# Substitutions in a minibinder for cbb3-type cytochrome c oxidase subunit III

The target, subunit III of a cbb3-type cytochrome c oxidase from Hyphomicrobiales, had this sequence: MSVASAPPTTKSSPVLTAAAQVAVPANLETPRTVLIGAHLFRANCVACHGAPGVASFVLGLTPAPPNLLAAGRRNDPTEVFLKIKGGVAGTAMPAFGDALPEQSLWSLAAFLHHSRGISASDFDALSAAKADASQEDR

The 65-residue starting minibinder was: MEKYLKKFFKLLMESKSLSEGKEVVVEMYKEFIEENPNASPLEKNKILNKFVHKYEIYKKRLLSQ

Computed backbone of the complex, before any changes:
């Protein structure tokens, strides 16, 4: 009787395999990209995920939405991009890929990566930029 | 969208505590997403923000007695 071994760690999760195939934009780390991401996060994400100084009202979902700005999170930009684009199966985290342009998804990923551990006052200042403010000013 | 806001307000006014009001937010959001699986994530976020806004007004009025 021979034991058919499962392939070892070569079977990656679909997220990790897709992350290896995604080209990361050159502007990911710029302050403007992070500012745009903060604005998008407040507009589209904070109601579920909360933020420093902003409570989530849907922690009763199963699973509860995680605190995406906790200081200890990895928030790898490519992994974040793919989760926002594709959503998370079996949860209430929807896919944003058809609702937001890819550049917006990358801006969200940049913000989440750079802003781990952000204070409530800094989040409020960064995310409160108005639509009539030029992106070049920020 | 309007029918969910009317139901939300009715249930919120029937709640017996601020904690029960928060549960109404969760329950109404769950109902919306279950009944509207093809709604965009932007539409889902919009209805949730409207529930939260109404809850915060209600909370302020109760706490300011």
């Amino acid at each position: 009787m021979s034991v058919a071994s499962a392939p070892p760690t070569t079977k990656s999760s679909p997220v990790l395999t897709a992350a290896a195939q995604v080209a990361v934009p050159a502007n990911l780390e710029t302050p403007r990209t992070v500012l745009i991401g903060a604005h998008l996060f407040r507009a589209n994400c904070v109601a579920c995920h909360g933020a420093p100084g902003v409570a989530s009202f849907v922690l009763g979902l199963t699973p509860a939405p995680p605190n995406l700005l906790a200081a200890g999170r990895r928030n790898d930009p490519t992994e974040v991009f793919l989760k926002i684009k594709g959503g998370v199966a079996g949860t209430a985290m929807p896919a944003f890929g058809d609702a937001l342009p890819e550049q917006s998804l990358w801006s969200l990923a940049a913000f989440l990566h750079h802003s781990r551990g952000i204070s409530a006052s800094d989040f409020d200042a960064l995310s409160a930029a108005k639509a009539d403010a030029s992106q070049e000013d920020r | 969208m309007e029918k969910y806001l009317k139901k939300f307000f009715k249930l919120l006014m029937e709640s017996k505590s601020l904690s029960e009001g928060k549960e109404v937010v969760v329950e109404m959001y769950k109902e919306f997403i279950e009944e509207n699986p093809n709604a965009s994530p932007l539409e889902k976020n919009k209805i949730l923000n409207k529930f939260v806004h109404k809850y915060e007004i209600y909370k302020k009025r109760l706490l300011s007695q």

The site combined a helical stretch of the target at R42–C48 with loops at G53–V58 and V88–A99. In the starting design, binder helix 3 placed P41 and L42 near target F96 and A99, N45 beside target A43 and N44, and V52 and Y55 against target F57. Helix 2 lay along target F57–L61.

Every structure and binding effect described here was computed rather than measured. Each variant was built from, and compared with, the best design up to that point, called the current lead.

## N45D

The N45D substitution was predicted to compromise affinity. Binder N45, in helix 3, had hydrogen-bonded to the backbone of target A43 and touched N44, but the variant had no reliable pose. Aspartate has nearly the same shape yet cannot donate a side-chain hydrogen bond, which may have mattered beside backbone carbonyls.

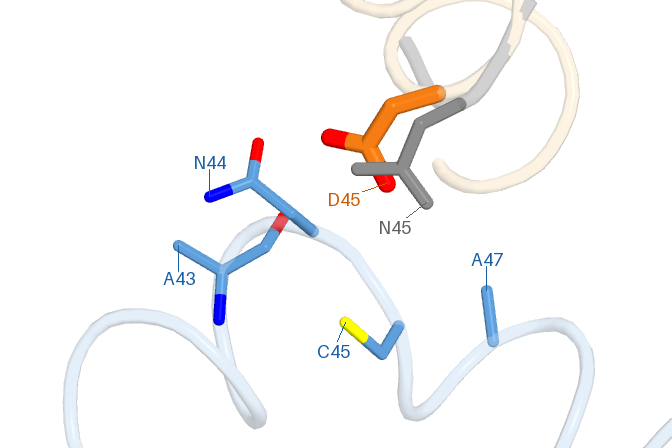
N45D laid onto the earlier pose near target A43 and N44, with the old side chain gray, the new one orange and target residues blue. Each close-up shows one of several predicted models, with close polar atoms joined by dashes; the discussion ignores those that don't recur across predictions.

## L42Q

For L42Q, the predicted affinity was lower. Binder L42, near the start of helix 3, had rested against target F96, A99 and L100, and the variant could not be placed with confidence. A polar amide was probably a poor match for this hydrophobic patch.

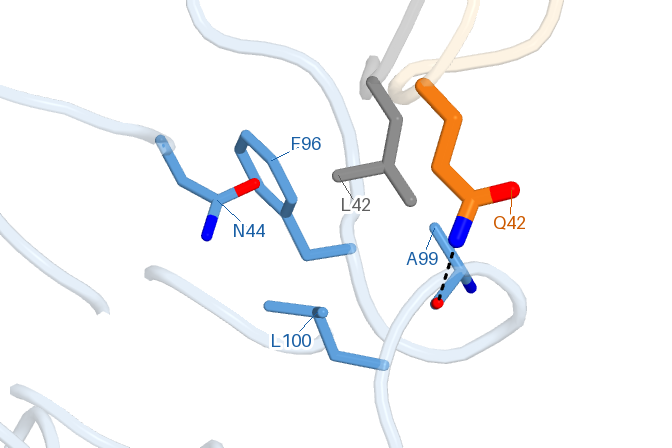
L42Q beside target F96, A99 and L100.

## K22W, V26Y and N45S

With K22W, V26Y and N45S, the binder was expected to rank below the current lead. In helix 2, K22 had touched target F57 and V26 had met V58 and G60. Two bulky rings arrived there just as N45 lost its amide. No dependable pose emerged, and the three effects could not be separated.

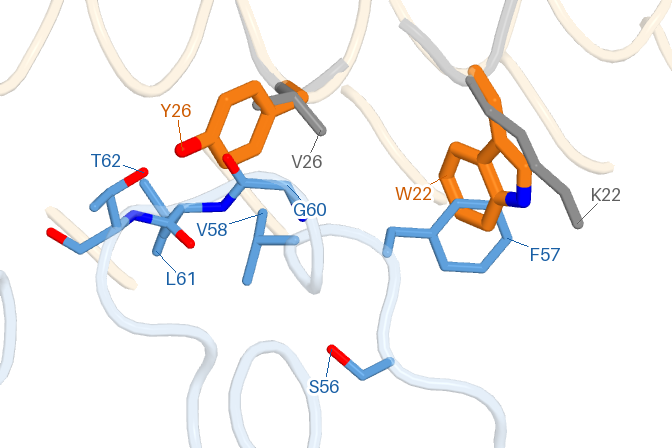
K22W and V26Y laid onto the earlier pose along target S56–T62.

## L42W

Adding L42W made the binder a looser partner in the prediction, with an uncertain placement. Tryptophan is hydrophobic, but much larger and more rigid than leucine. Together with L42Q, this suggested that the target's F96 patch was selective for shape as well as nonpolar character.

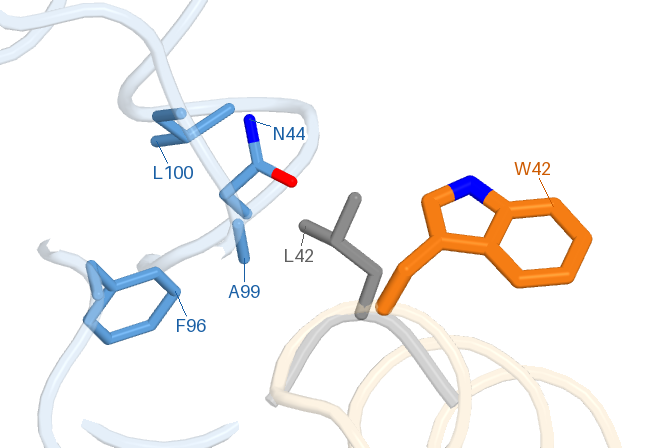
L42W laid onto the earlier pose by target F96, A99 and L100.

## L42M and L48T

The L42M and L48T pair reduced computed affinity and left the pose unresolved. Methionine replaced the branched leucine with a flexible chain, while threonine shortened the helix 3 residue that had covered target A47 and V58. Either change could have loosened the nonpolar fit.

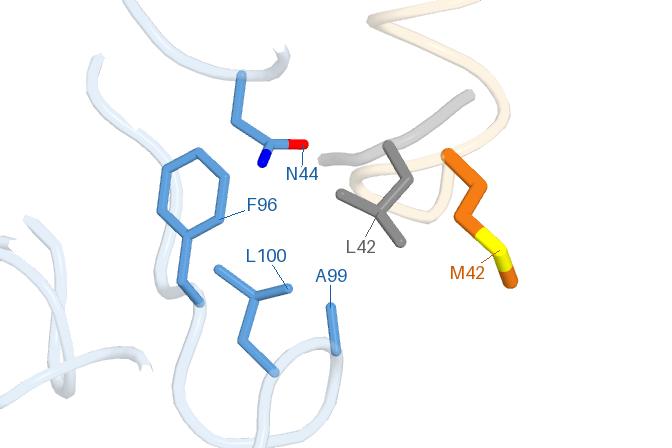
L42M laid onto the earlier pose near target F96, A99 and L100.

## N45L

Modelled affinity fell with N45L, and no trustworthy complex was obtained. Leucine is close to asparagine in size but cannot bond to the backbone of target A43. Like aspartate, it pointed to a need for the amide itself at binder position 45.

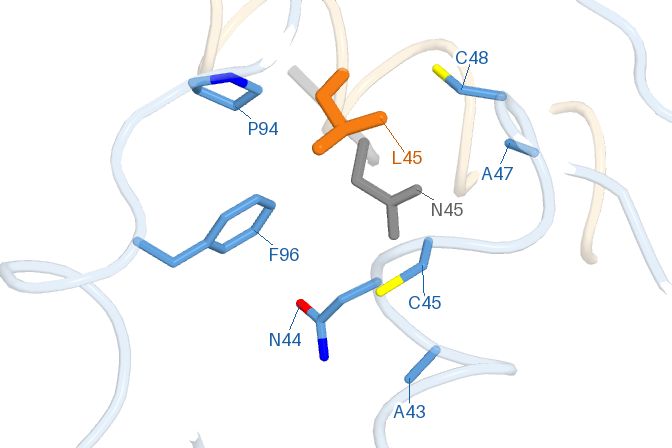
N45L among target A43, N44, P94 and F96.

## P41K and H53E

Carrying P41K and H53E, the binder was predicted to rank above the current lead. P41 had lain against target P94, F96 and A99. K41 instead hydrogen-bonded to the backbone of T91 and ran along A92 and P94, a plausible use of lysine's long stem and amine tip. Position 53, also in helix 3, made no stable contact before or after.

The pose shifted. Binder L42 and N45 gained contact with target P94, and N45 now bonded to the backbone of N44, while helix 2 let go of target G60 and L61. Neither substitution was tested alone, and both were carried forward.

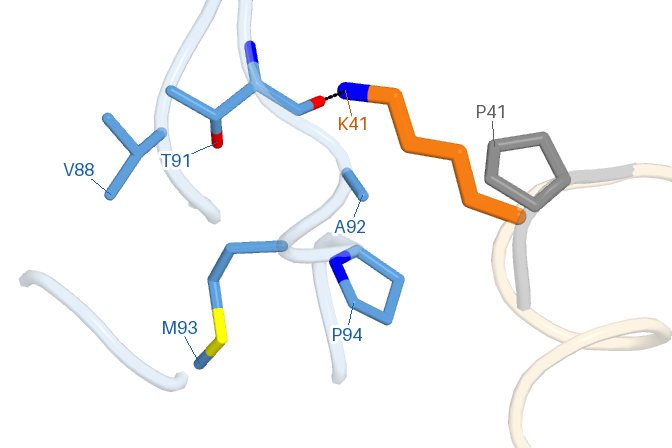
P41K near target T91, A92 and P94, with the old binder laid onto the new pose.

## K41P and N49Y

Introducing K41P and N49Y gave a far looser predicted partner, with no credible pose. Proline removed the amine that had reached target T91. Tyrosine replaced a helix 3 asparagine that had bonded to the backbone of target N44, C45 and A47. Both ends of this polar attachment were altered, so neither could be blamed alone.

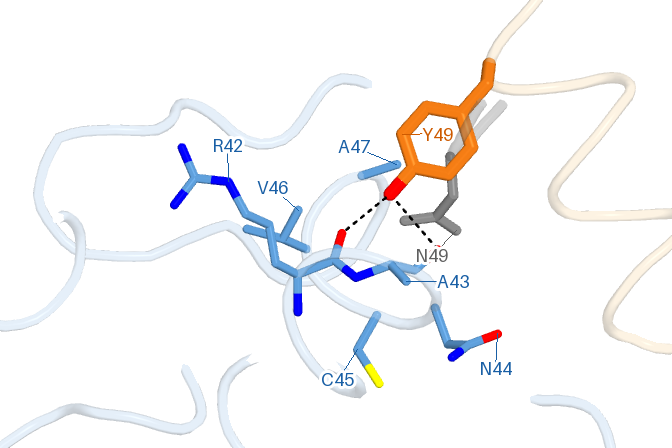
N49Y against target R42–A47.

## N49I

The N49I substitution weakened modelled binding. Isoleucine still touched target N44 but could not make asparagine's backbone hydrogen bonds, and binder N45 lost its own bond to N44. New contacts, from binder Y29 to target V58 and from K41 to the V88 backbone, apparently did not compensate. This stretch seemed to suit a small polar side chain.

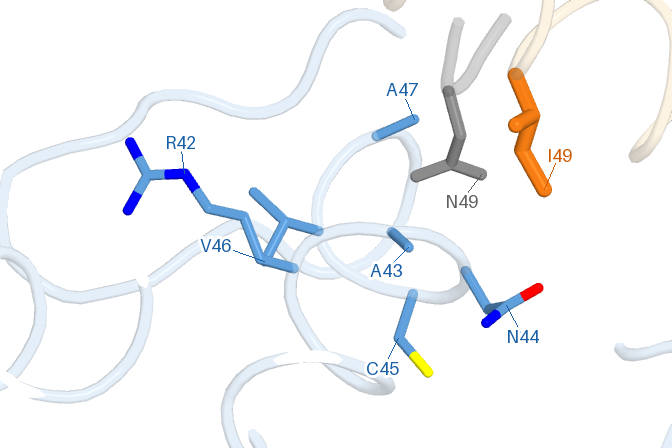
N49I beside target A43, N44, C45 and A47.

## K22M, N45R and E56D

Predicted affinity was much lower for K22M, N45R and E56D together, and the binder's position became uncertain. K22 had contacted target F57, and E56, in helix 3, had touched V54. Arginine may have been too long for the space N45 occupied between target N44, P94 and F96, though it was not tested separately.

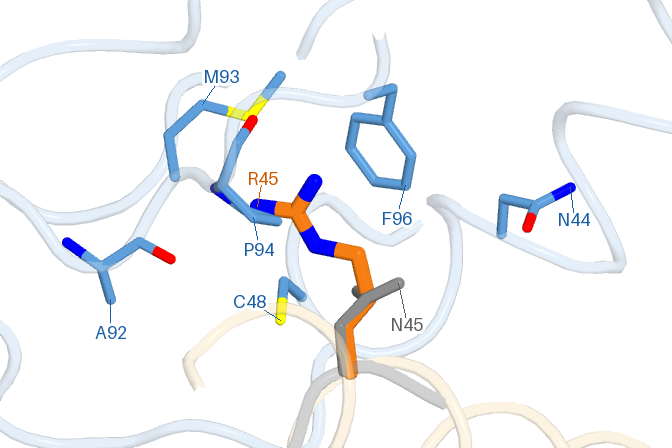
N45R laid onto the earlier pose among target N44, P94 and F96.

## K41E and E56D

With K41E and E56D, the binder was expected to fall far below the current lead, and it had no convincing pose. Glutamate could not replace lysine as a donor to the backbone of target T91, and aspartate shortened the side chain facing V54. E56D also featured in the previous variant, so K41E was not necessarily responsible.

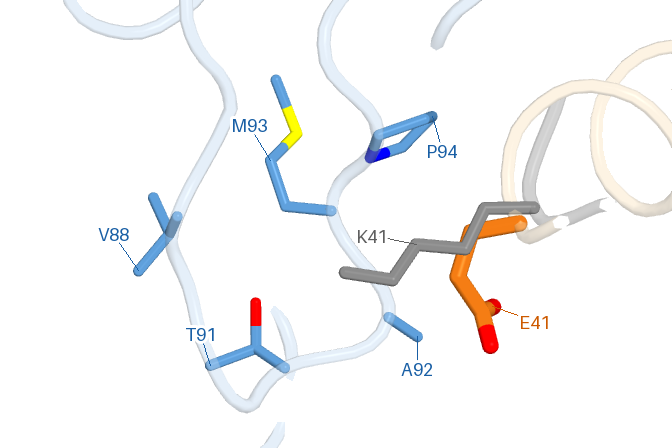
K41E near target T91, A92 and P94.

## V25L and E56Y

Combining V25L and E56Y produced a looser partner in the model. L25, in helix 2, kept valine's contact with target F57, and Y56 reached F57 as well as V54. However, backbone hydrogen bonds from binder N49 to target C45 and from binder K59 to target G53 disappeared. The added bulk may have disturbed them.

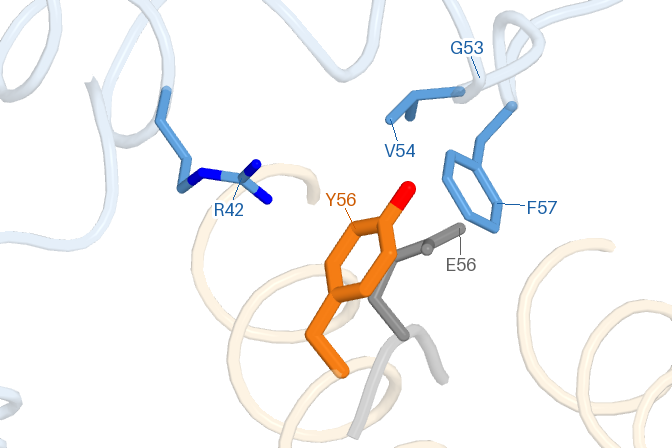
E56Y beside target V54 and F57.

## K22R

The K22R substitution boosted predicted affinity and was carried forward. Lysine had simply rested against target F57. Arginine kept that contact, touched A55 and hydrogen-bonded to the backbone of A55 and S56, probably because its broad guanidinium group suits exposed loop carbonyls. Binder Y29 also met target V58, although N49 lost its hold on C45 and A47.

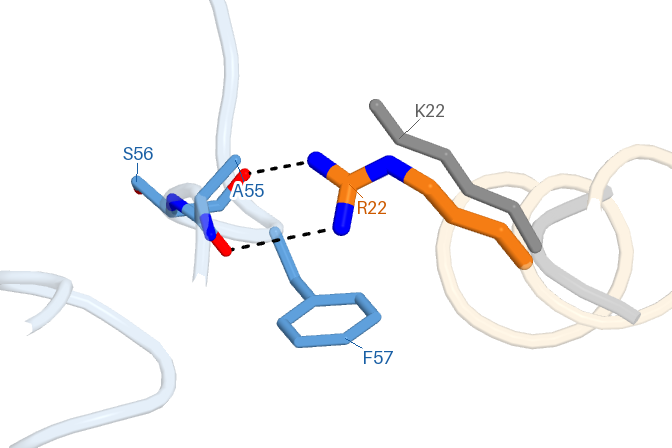
K22R at target A55, S56 and F57.

## E56L

For E56L alone, computed affinity dropped sharply. E56 had only grazed target R42 and V54. In the variant the binder moved, placing L56 against F96 and A99 in another part of the site, and R22 stopped packing against A55. In this background, the new leucine may have encouraged a less favorable arrangement.

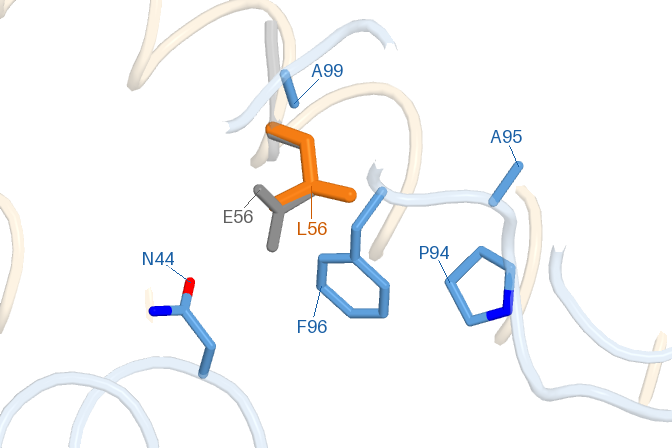
E56L near target F96 and A99, with the old binder laid onto the new pose.

## N38G, K50L and E56L

With N38G, K50L and E56L together, the binder was predicted to outrank the current lead, and all three were kept. This time L56 settled against target V54 and R42, where a nonpolar side chain could meet the valine and the arginine's stem. Binder E53 also formed a salt bridge with R42.

Neither position 38, in a loop, nor position 50, in helix 3, held a steady target contact before or after. Given the result for E56L alone, one or both presumably helped indirectly, perhaps through the binder's own conformation.

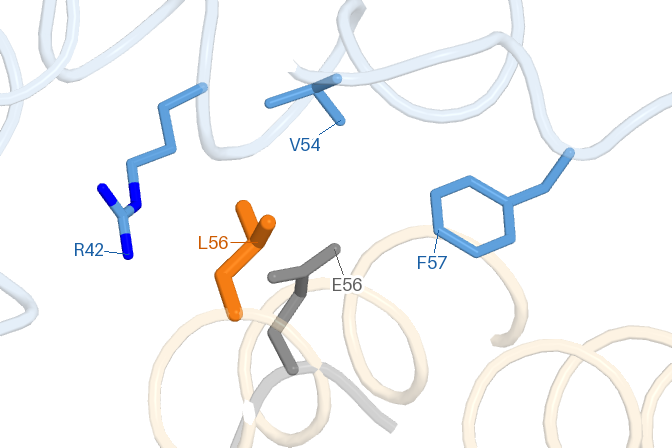
E56L beside target R42, V54 and F57.

## Y58M

Adding Y58M left the binder an essentially unchanged partner in the prediction. Neither tyrosine nor methionine at this helix 3 position consistently touched the target, which fitted the neutral result. The current lead kept Y58.

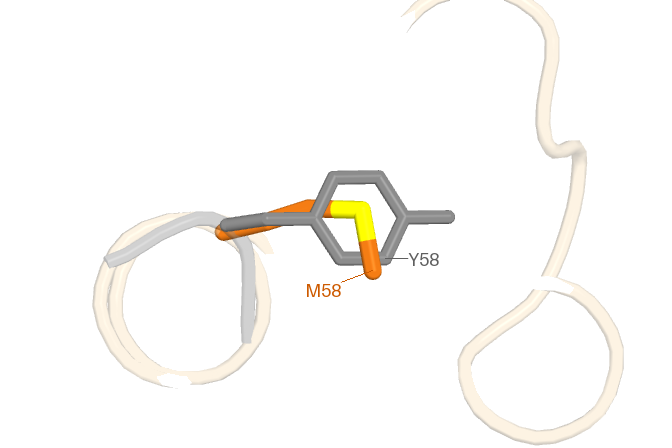
Y58M, with no target residue close enough to be drawn.

## F8A

The F8A substitution raised modelled affinity and was retained. Position 8, in helix 1, had no lasting target contact with either side chain, yet binder N49 regained its bond to the backbone of target C45. Removing the ring may have adjusted the binder's helices, but the contacts did not show how.

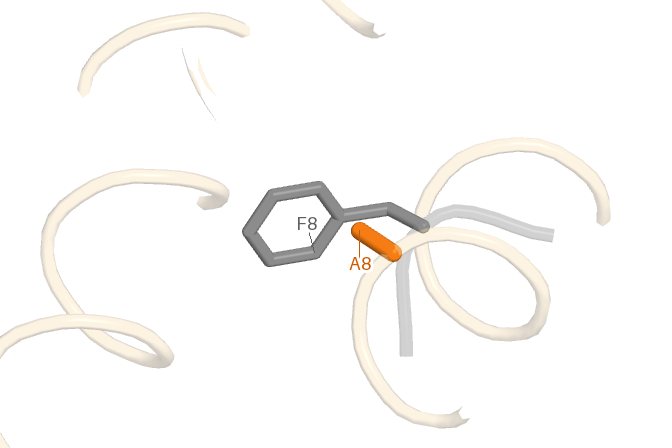
F8A, with no target residue near enough to appear.

## N45D and L56F

Expected affinity was far lower with N45D and L56F, and no secure pose was found. Aspartate removed the amide that had bonded to the backbone of target N44, while phenylalanine enlarged the residue facing R42 and V54. N45D had already been unfavorable alone, in an earlier background, so the ring's share remained unknown.

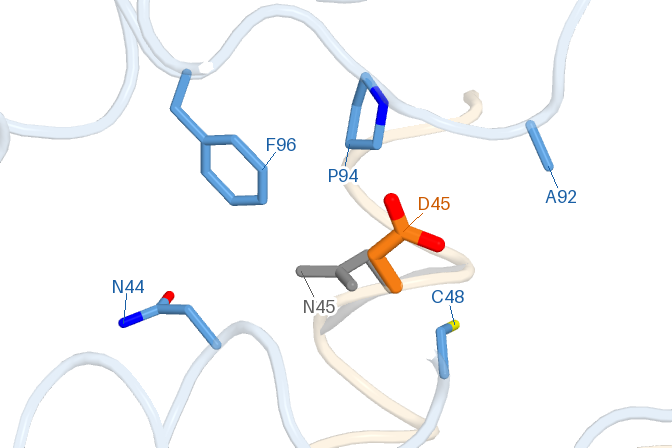
N45D laid onto the earlier pose among target N44, P94 and F96.

## The final design

The best design carried F8A, K22R, N38G, P41K, K50L, H53E and E56L. It was predicted to bind far better than the starting design, with a confidently modelled interface.

Its sequence was: MEKYLKKAFKLLMESKSLSEGREVVVEMYKEFIEENPGASKLEKNKILNLFVEKYLIYKKRLLSQ

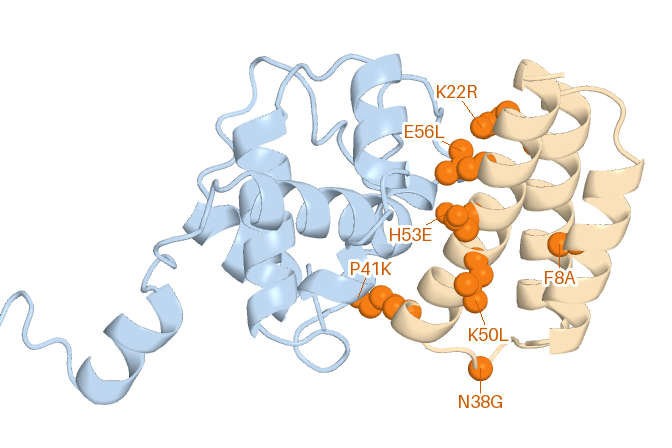
The final complex, with the target pale blue, the binder pale orange and side chains that differ from the start as orange spheres.

## What the target wanted from a binder

The predictions favored hydrogen bonds to the target's backbone. Binder R22 engaged target A55 and S56, K41 reached T91, and K59 met G53, all using long, basic side chains. Along the target helix, the compact asparagines N45 and N49 were preferred, bonding to N44 and to N44, C45 and A47 respectively.

Nonpolar contacts filled the spaces between. Binder L42 covered target P94, F96 and A99, L48 and V52 met A47, and V25, V52 and Y55 gathered around F57. L56 suited target R42 and V54, but was favorable only alongside N38G and K50L. Salt bridges joined binder E53 to target R42 and binder K60 to target D124, though neither was tested in isolation.

The predictions argued against replacing L42, N45 or N49, since every variant that did so fared worse. Variants that removed K41, added aromatic bulk at 22, 26 or 56, or put aspartate at 56 also lost ground, although each carried more than one substitution.